Designing a minibinder for a helical face of YtfE

This site poses a problem of mixed chemistry: exposed leucine, isoleucine and phenylalanine side chains lie among acidic and basic ones, so a binder must cover a greasy surface while accommodating the charges around it. The target is the iron-sulfur cluster repair protein YtfE (RIC family) from Actinomycetes, possibly just one domain of it.

Target sequence: MDQIAAFGTQLIEVHDWLRGELERLRQDLASGGRPADLRAHCLAFCTAVTRHHTGEDGVAFPALAERHPELRPVIAQLEEDHQLVAHLLERIESLDGSDPEAALSELDGLTAILESHFTFEERKIVAALDALDLPEWRDQRPDYLVRGGS

Starting minibinder: MTLEEAEFVAAALQRRLAALEDDIREVEEEIAEANSPELERELSEDLSERIVMRKFIKKYLKEVEAMRRAQ

The predicted pose of the binder on its target:
């Protein structure tokens, strides 16, 4: 039973899943689906991102900062990125496809922020997450590593 | 977007952009030290992606700064 990947590898997998969900959302908005379906899709995506970042801020980042004091400036940048993303997600939660050009423009901004945030995070902390030995996490996977809804 | 929101977003974008510029410099250094054509190619792709990100973030920052000044 191959049930535990290293925590840094699991983070990359969640980021790749979120990258894919963002692209699917962009495609749905561009193709002009039903407003209620588009709004539900936007909400589901925003919920997934928020859940991921909330788990990082509440669990992974405090553990990293304690074990790796040299990463505290990096972690501070990541936490600020999460606040910036949260701000952008509030704007996206209300999109329903009534103005697709405006909606896609909002997603362009979010995409650039998220991708630069993901690649920065992946370069800076994945190795430290892979080295992190927290037995309590082996029995209960942290929320930031869970894909999709609950 | 309110003036307070625009001020926060602009400041956060500037710091995100500064972090991205550091990433770009690091990737450029890695390219210079790459010891195989395959690694050099991979790093060149990483660099290109970051340059595109930088372009879009700079564009968004200009838009937010314009909204700030209009307030």
């Amino acid at each position: 039973m191959d049930q535990i990947a290293a925590f840094g590898t699991q983070l990359i997998e969640v980021h790749d899943w979120l990258r894919g969900e963002l692209e699917r959302l962009r495609q749905d908005l561009a193709s002009g689906g039903r407003p209620a379906d588009l709004r539900a899709h936007c909400l589901a995506f925003c919920t997934a991102v928020t859940r991921h970042h909330t788990g990082e801020d509440g669990v992974a980042f405090p553990a990293l900062a304690e074990r790796h004091p040299e990463l505290r400036p990096v972690i501070a940048q990541l936490e600020e990125d999460h606040q910036l993303v949260a701000h952008l997600l509030e704007r996206i939660e209300s999109l329903d496809g009534s103005d697709p050009e405006a909606a896609l423009s909002e997603l362009d901004g979010l995409t650039a922020i998220l991708e630069s945030h993901f690649t920065f995070e992946e370069r800076k902390i994945v190795a430290a997450l892979d080295a992190l030995d927290l037995p309590e996490w082996r029995d209960q996977r942290p929320d930031y590593l869970v894909r999709g809804g609950s | 977007m309110t003036l307070e929101e625009a001020e926060f977003v602009a400041a956060a974008l500037q710091r995100r952009l500064a972090a991205l510029e550091d990433d770009i410099r690091e990737v450029e250094e890695e390219i210079a030290e790459a010891n195989s054509p395959e690694l050099e190619r991979e790093l060149s792709e990483d660099l290109s992606e970051r340059i595109v990100m930088r372009k879009f973030i700079k564009k968004y920052l200009k838009e937010v700064e314009a909204m700030r000044r209009a307030q």

The binder has 71 residues and meets the site with two helices. Below, every residue numbered 77 or higher is the target's, and all the others are the binder's. Each candidate is built on and compared with the best design so far, called the template. Both the structures and the binding effects are computed, and neither has been checked by experiment.

1. The first candidate combines D23L and E29R in helix 1. Asp23 only grazes the target's Phe120, Arg123 and Lys124, and Glu29 has no lasting partner. The predicted effect is negative. Leu23 rests against Thr119 and Arg123, but Glu26 loses its salt bridge to Lys124 and Ala19 leaves Gln77. Added positive charge near a basic patch may be the cost, though the two substitutions cannot be separated.

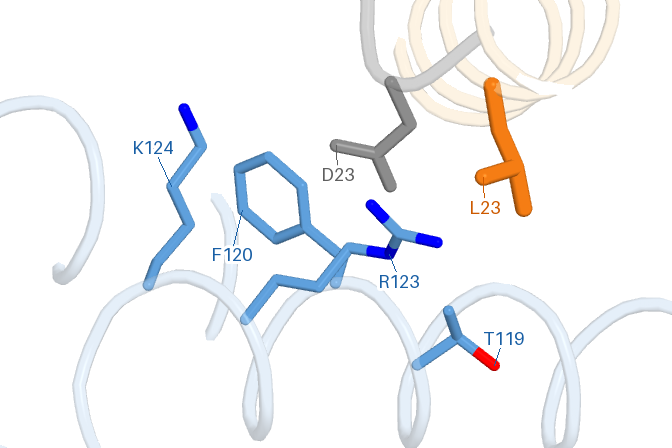
D23L beside target Thr119, Phe120, Arg123 and Lys124, with the old side chain gray, the new one orange and target residues blue. The close-ups each come from a single predicted structure, whose polar contacts are dashed; the description keeps to bonds found in a majority of the models.

2. R50Q and I57Y alter helix 2, where Arg50 sits near the like charge of Arg123 and Ile57 lies against Ala112 and Ile113. This candidate ranks far worse. Gln50 makes no steady contact, while Tyr57 touches Ile113 and hydrogen bonds to Ser116. The binder shifts and several helix 1 contacts break, suggesting that the ring is too bulky for the original fit.

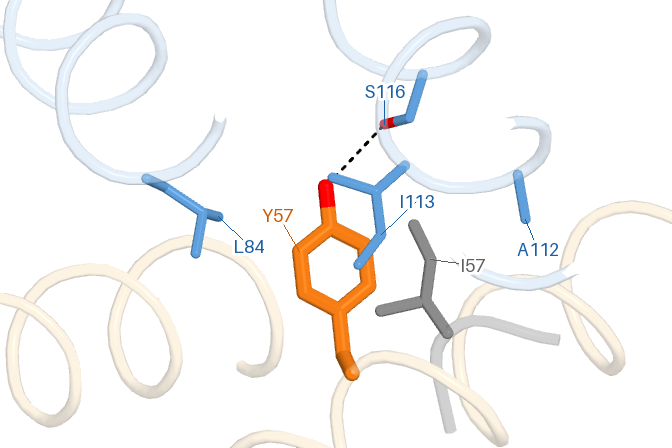
I57Y among target Leu84, Ala112, Ile113 and Ser116.

3. D23L now comes with F56G. Asp23 skims the patch around Arg123, and Phe56 in helix 2 brushes Ala112. By the model, the pair is much less likely to bind. Leu23 meets Arg123 and Gly56 stays marginal, while Arg16 loses its packing against Asp81. Glycine may destabilize the helix, although its effect is not isolated.

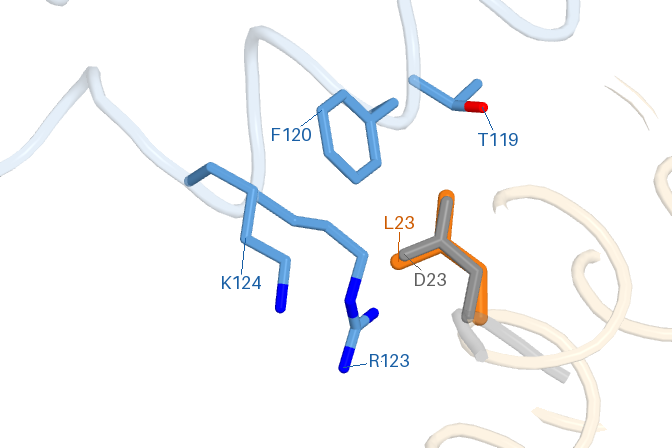
D23L with target Thr119, Phe120, Arg123 and Lys124.

4. E5H and F56E replace Glu5, which leans on His87 from the start of helix 1, and Phe56, in faint contact with Ala112. Binding is predicted to be much weaker. His5 still meets His87 and Glu56 still brushes Ala112, so the contacts do not explain the drop.

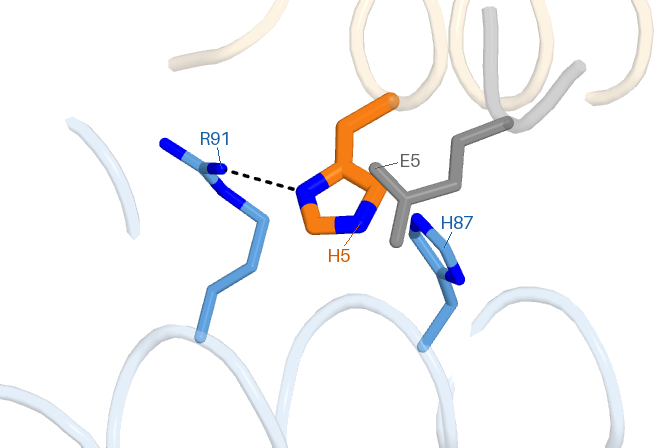
E5H near target His87 and Arg91.

5. R50M and M53Q change successive turns of helix 2. Arg50 is close to Arg123, and Met53 covers Glu115 and Ser116. The substitutions are expected to help, and both enter the template. Met50 lightly touches Thr119 and Arg123, and Gln53 keeps the partners of Met53. Relief of charge repulsion is plausible, as is a better polar match at position 53. Removing Arg50 is no guarantee, however, as candidate 2 shows.

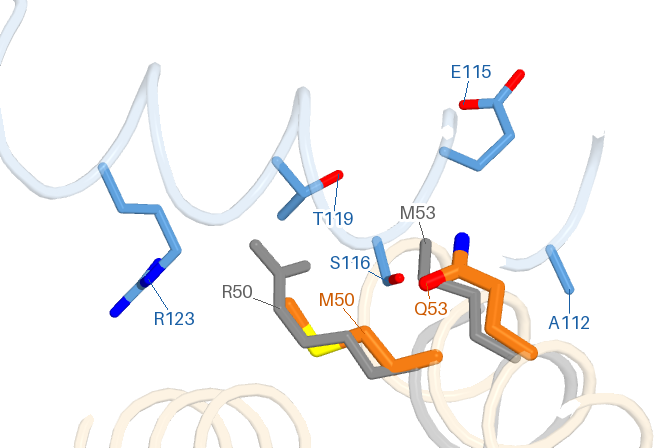
R50M and M53Q facing target Ala112, Glu115, Ser116, Thr119 and Arg123.

6. Next are E5P and E26I in helix 1. Glu5 contacts His87, and Glu26 forms salt bridges with Arg123 and Lys124. The ranking is essentially unchanged, so the template stays. Pro5 and Ile26 barely reach His87 and Arg123, respectively, and Asp23 loses the contacts it makes in the template with Phe120 and Arg123. Neither glutamate appears indispensable here.

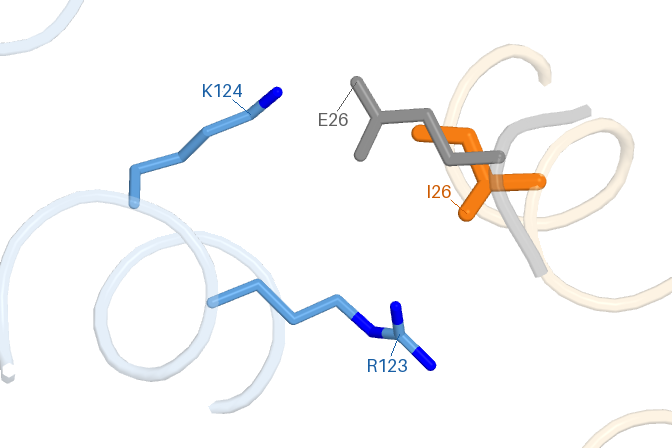
E26I next to target Arg123 and Lys124.

7. E26D shortens the acid that pairs with Arg123 and Lys124, and Q53E puts a charge on the residue lying over Glu115 and Ser116. The candidate ranks worse. Asp26 loses touch with the target, Glu53 keeps only Ser116, and Arg16 gives up a hydrogen bond to the Ser116 backbone. Since candidate 6 tolerates losing the Glu26 bridges, an acid near Glu115 is the likelier cause.

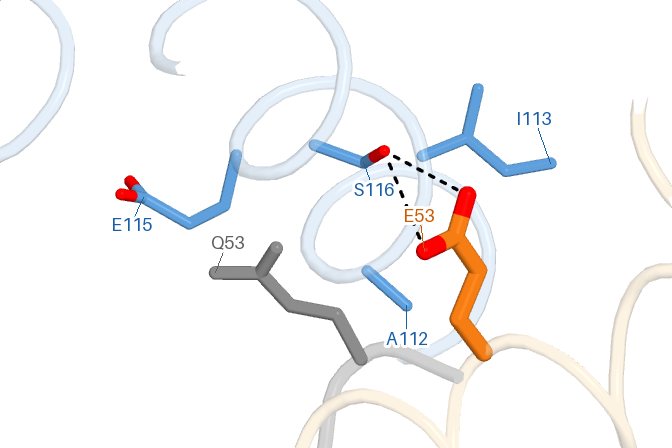
Q53E with target Ala112, Ile113, Glu115 and Ser116.

8. E30V and Q53H replace a helix 1 salt-bridge partner of Arg123 and the glutamine over Glu115 and Ser116. Together they are expected to hurt. Val30 finds no stable partner, and His53 lies against Ala112 and Glu115, leaving Ser116. Either the missing charge pair or the rigid ring could be responsible.

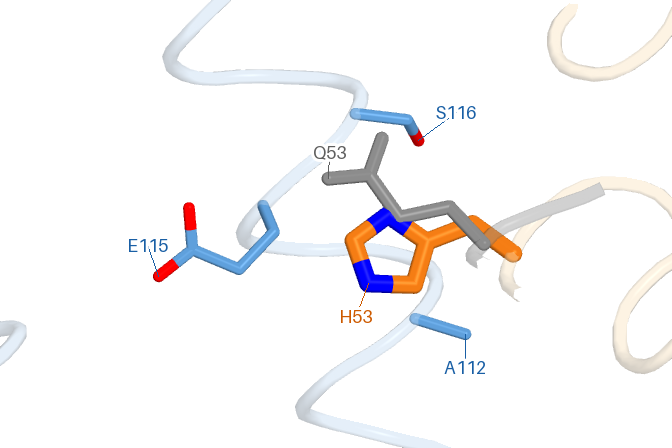
Q53H beside target Ala112, Glu115 and Ser116.

9. F8E is paired with I57Y. Phe8 in helix 1 covers Gln83 and Leu84, while Ile57 covers Ala112 and Ile113. This design is predicted to bind more weakly. Glu8 disengages, and Tyr57 reaches Leu84, Ile113 and Ser116, hydrogen bonding to the serine. The binder shifts, as it does with the earlier Tyr57, which again suggests crowding. An acid is also a poor cover for Leu84.

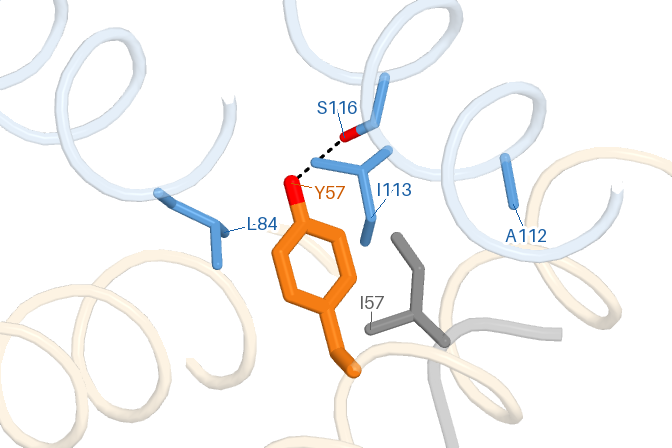
I57Y facing target Leu84, Ala112, Ile113 and Ser116.

10. R15N and E26L exchange two charged residues of helix 1: Arg15, paired with Glu80, and Glu26, paired with Arg123 and Lys124. The model finds binding less likely. Asn15 holds Glu80 through a hydrogen bond, Leu26 only grazes the basic pair, and Arg16 loses a hydrogen bond to Ser116. Given candidate 6, the lost salt bridge to Glu80 is the stronger suspect.

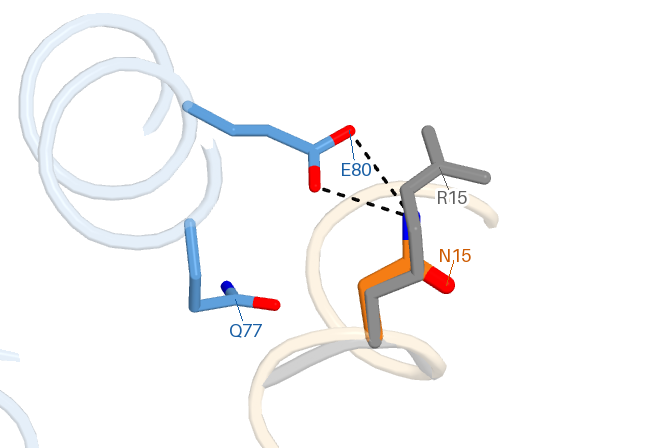
R15N near target Gln77 and Glu80.

11. D23L is combined with Y60F. In the template, Asp23 touches Phe120 and forms a salt bridge with Arg123, and Tyr60 in helix 2 rests on Leu88. The predicted effect is positive, and both substitutions are carried forward. Leu23 lies against Phe120 and Arg123, and Phe60 spans Leu88, Gly109 and Ile113. Helix 1 trades some contacts, gaining a salt bridge from Glu5 to Arg91. Dropping the hydroxyl may let the ring settle onto nonpolar surface. Leu23 also appears in two poorer candidates, so its own contribution is uncertain.

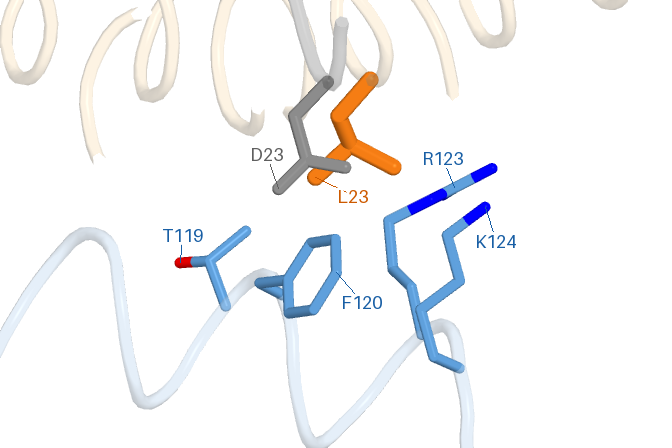
D23L alongside target Thr119, Phe120, Arg123 and Lys124.

12. R15K and L23K put lysines in place of Arg15, the partner of Glu80, and Leu23, which sits on Phe120 and Arg123. The candidate ranks far worse. The model cannot place it reliably, so there are no new contacts to read. Repulsion between Lys23 and the target's Arg123 and Lys124 is one reasonable guess.

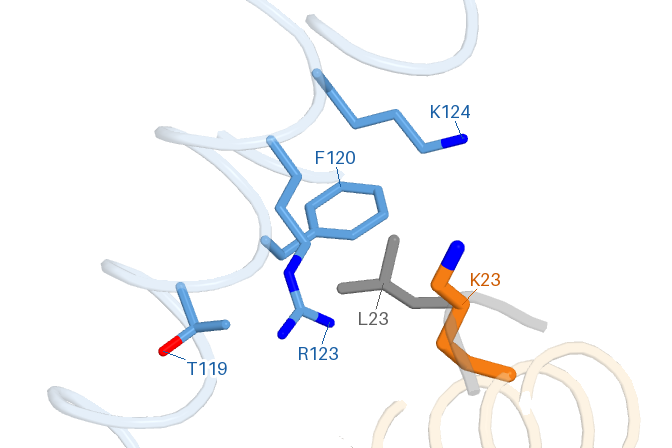
L23K with target Thr119, Phe120, Arg123 and Lys124.

13. M50Q and F60L affect Met50, now resting on Thr119, and Phe60, on Leu88, Gly109 and Ile113. The predicted effect is about neutral, and the template is kept. Gln50 scarcely meets Thr119, and Leu60 retains only Leu88. Helix 1 lets go of Arg91 but gains packing on Glu80, which may offset the losses.

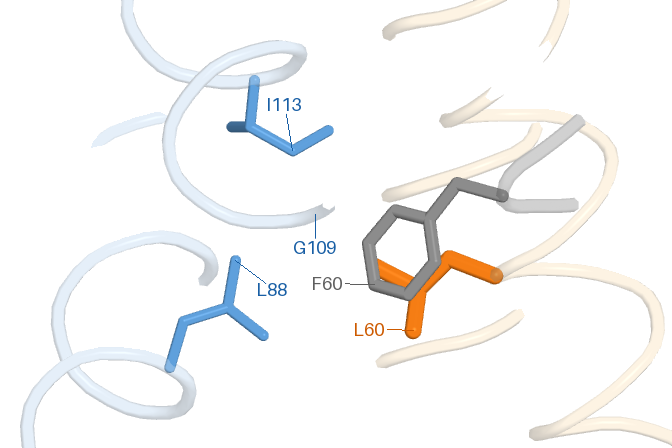
F60L near target Leu88, Gly109 and Ile113.

14. E5L and A12V both fall in helix 1, where Glu5 touches His87 and pairs with Arg91, and Ala12 sits against Leu84. They are expected to hurt badly. Leu5 and Val12 keep His87 and Leu84, respectively, but the Arg91 bridge goes, as does one between Asp46 and Arg123. Valine is bulkier and less favorable in a helix than alanine, so it may add to the cost of the lost charge pairs.

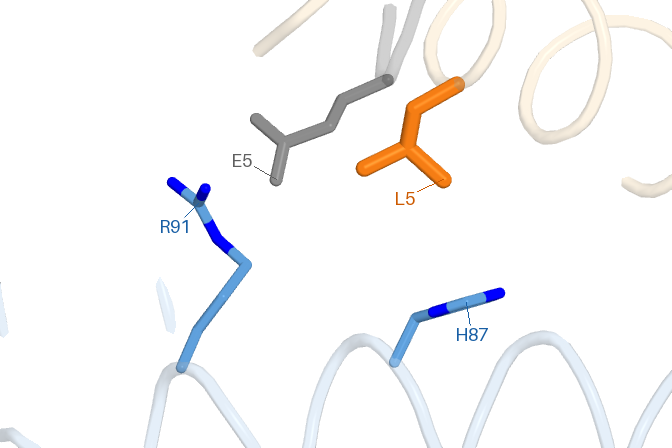
E5L beside target His87 and Arg91.

15. F8L accompanies Q53E. Phe8 spreads over Gln83, Leu84 and His87, while Gln53 touches Glu115 and hydrogen bonds to Thr119. Predicted binding is much weaker. Leu8 makes no lasting contact, and Glu53 loses the hydrogen bond and sits near the like charge of Glu115. Lost aromatic coverage and repulsion could both contribute, consistent with candidates 9 and 7.

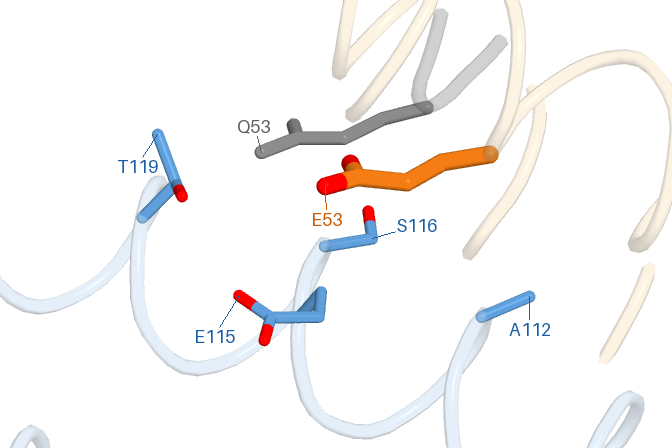
Q53E among target Ala112, Glu115, Ser116 and Thr119.

16. L13R and R16Y change the middle of helix 1. Leu13 contacts Ile113, and Arg16 lies along Phe120, forming a salt bridge with Asp81 and a hydrogen bond with Ser116. By the model, this candidate is far less likely to bind. No trustworthy arrangement emerges. Arg13 probably brings charge onto nonpolar surface, and tyrosine cannot replace the charge pair with Asp81.

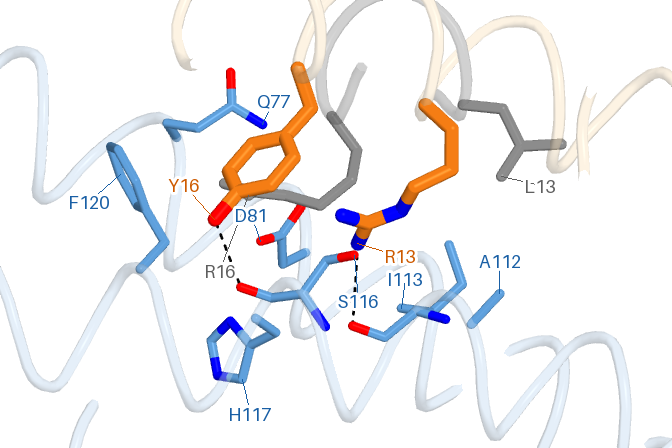
L13R and R16Y with target residues including Asp81, Ile113, Ser116 and Phe120.

17. L20A trims a helix 1 residue that only brushes Ser116, and E63K reverses a helix 2 charge that has no steady partner. The result is predicted to bind more tightly and becomes the template. Ala20 remains marginal, Lys63 hydrogen bonds to Ser105, and Gln53 gains a hydrogen bond to the Glu115 backbone. Ile57 trades Ala112 for Ser116. The smaller side chain may let helix 2 settle, or the lysine's new bond may account for the gain.

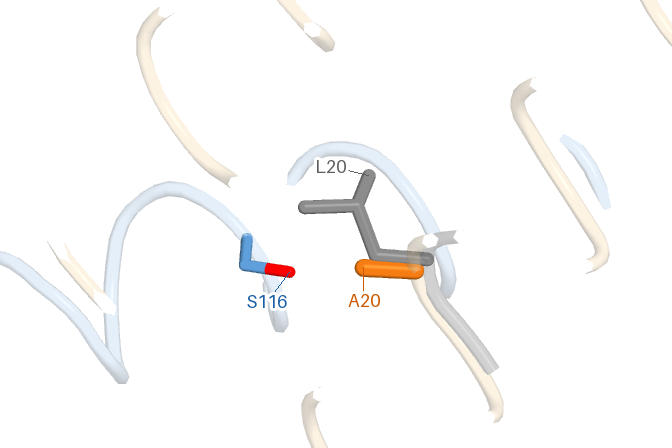
L20A next to target Ser116.

Candidate 17 is the best design overall. It carries L20A, D23L, R50M, M53Q, Y60F and E63K, ranks far better than the start and has a confidently predicted interface.

Final sequence: MTLEEAEFVAAALQRRLAAAEDLIREVEEEIAEANSPELERELSEDLSEMIVQRKFIKKFLKKVEAMRRAQ

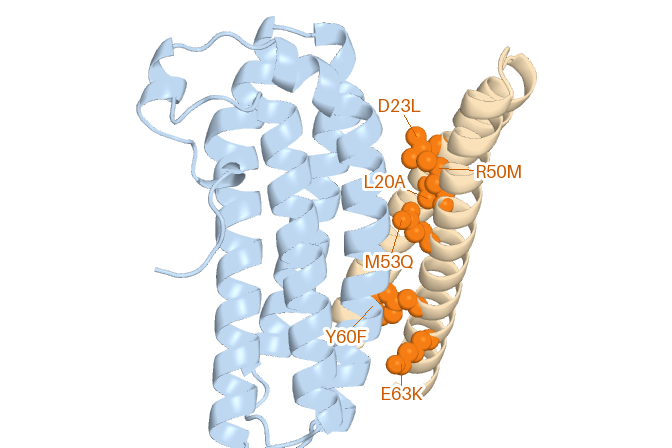
The final complex, with the target pale blue, the binder pale orange and side chains that differ from the start as orange spheres.

The predictions favor a nonpolar center bordered by matched polar groups, though every substitution comes in a pair, so single-position preferences are inferences. On helix 1, they favor aromatic Phe8 over the target's Leu84 and His87, with Val9, small Ala12 and Leu13 covering Leu84 and Ile113. Arginines at 15 and 16 pair with Glu80 and Asp81. Leucine fits at 23 against Phe120, and Glu30 and Glu5 meet Arg123 and Arg91, while Glu26 seems more dispensable.

On helix 2, the model prefers an uncharged residue at 50, a neutral hydrogen-bonding glutamine at 53, isoleucine at 57 and a hydrophobic side chain at 60. Small Ala20 together with Lys63, which reaches Ser105, is also favored. Phe56 looks worth keeping, as both candidates that replace it rank far worse. The predictions argue against like charges near Glu115 or Arg123, charges facing Leu84 or Ile113, and tyrosine at 57, whose extra hydrogen bond comes with a displaced binder.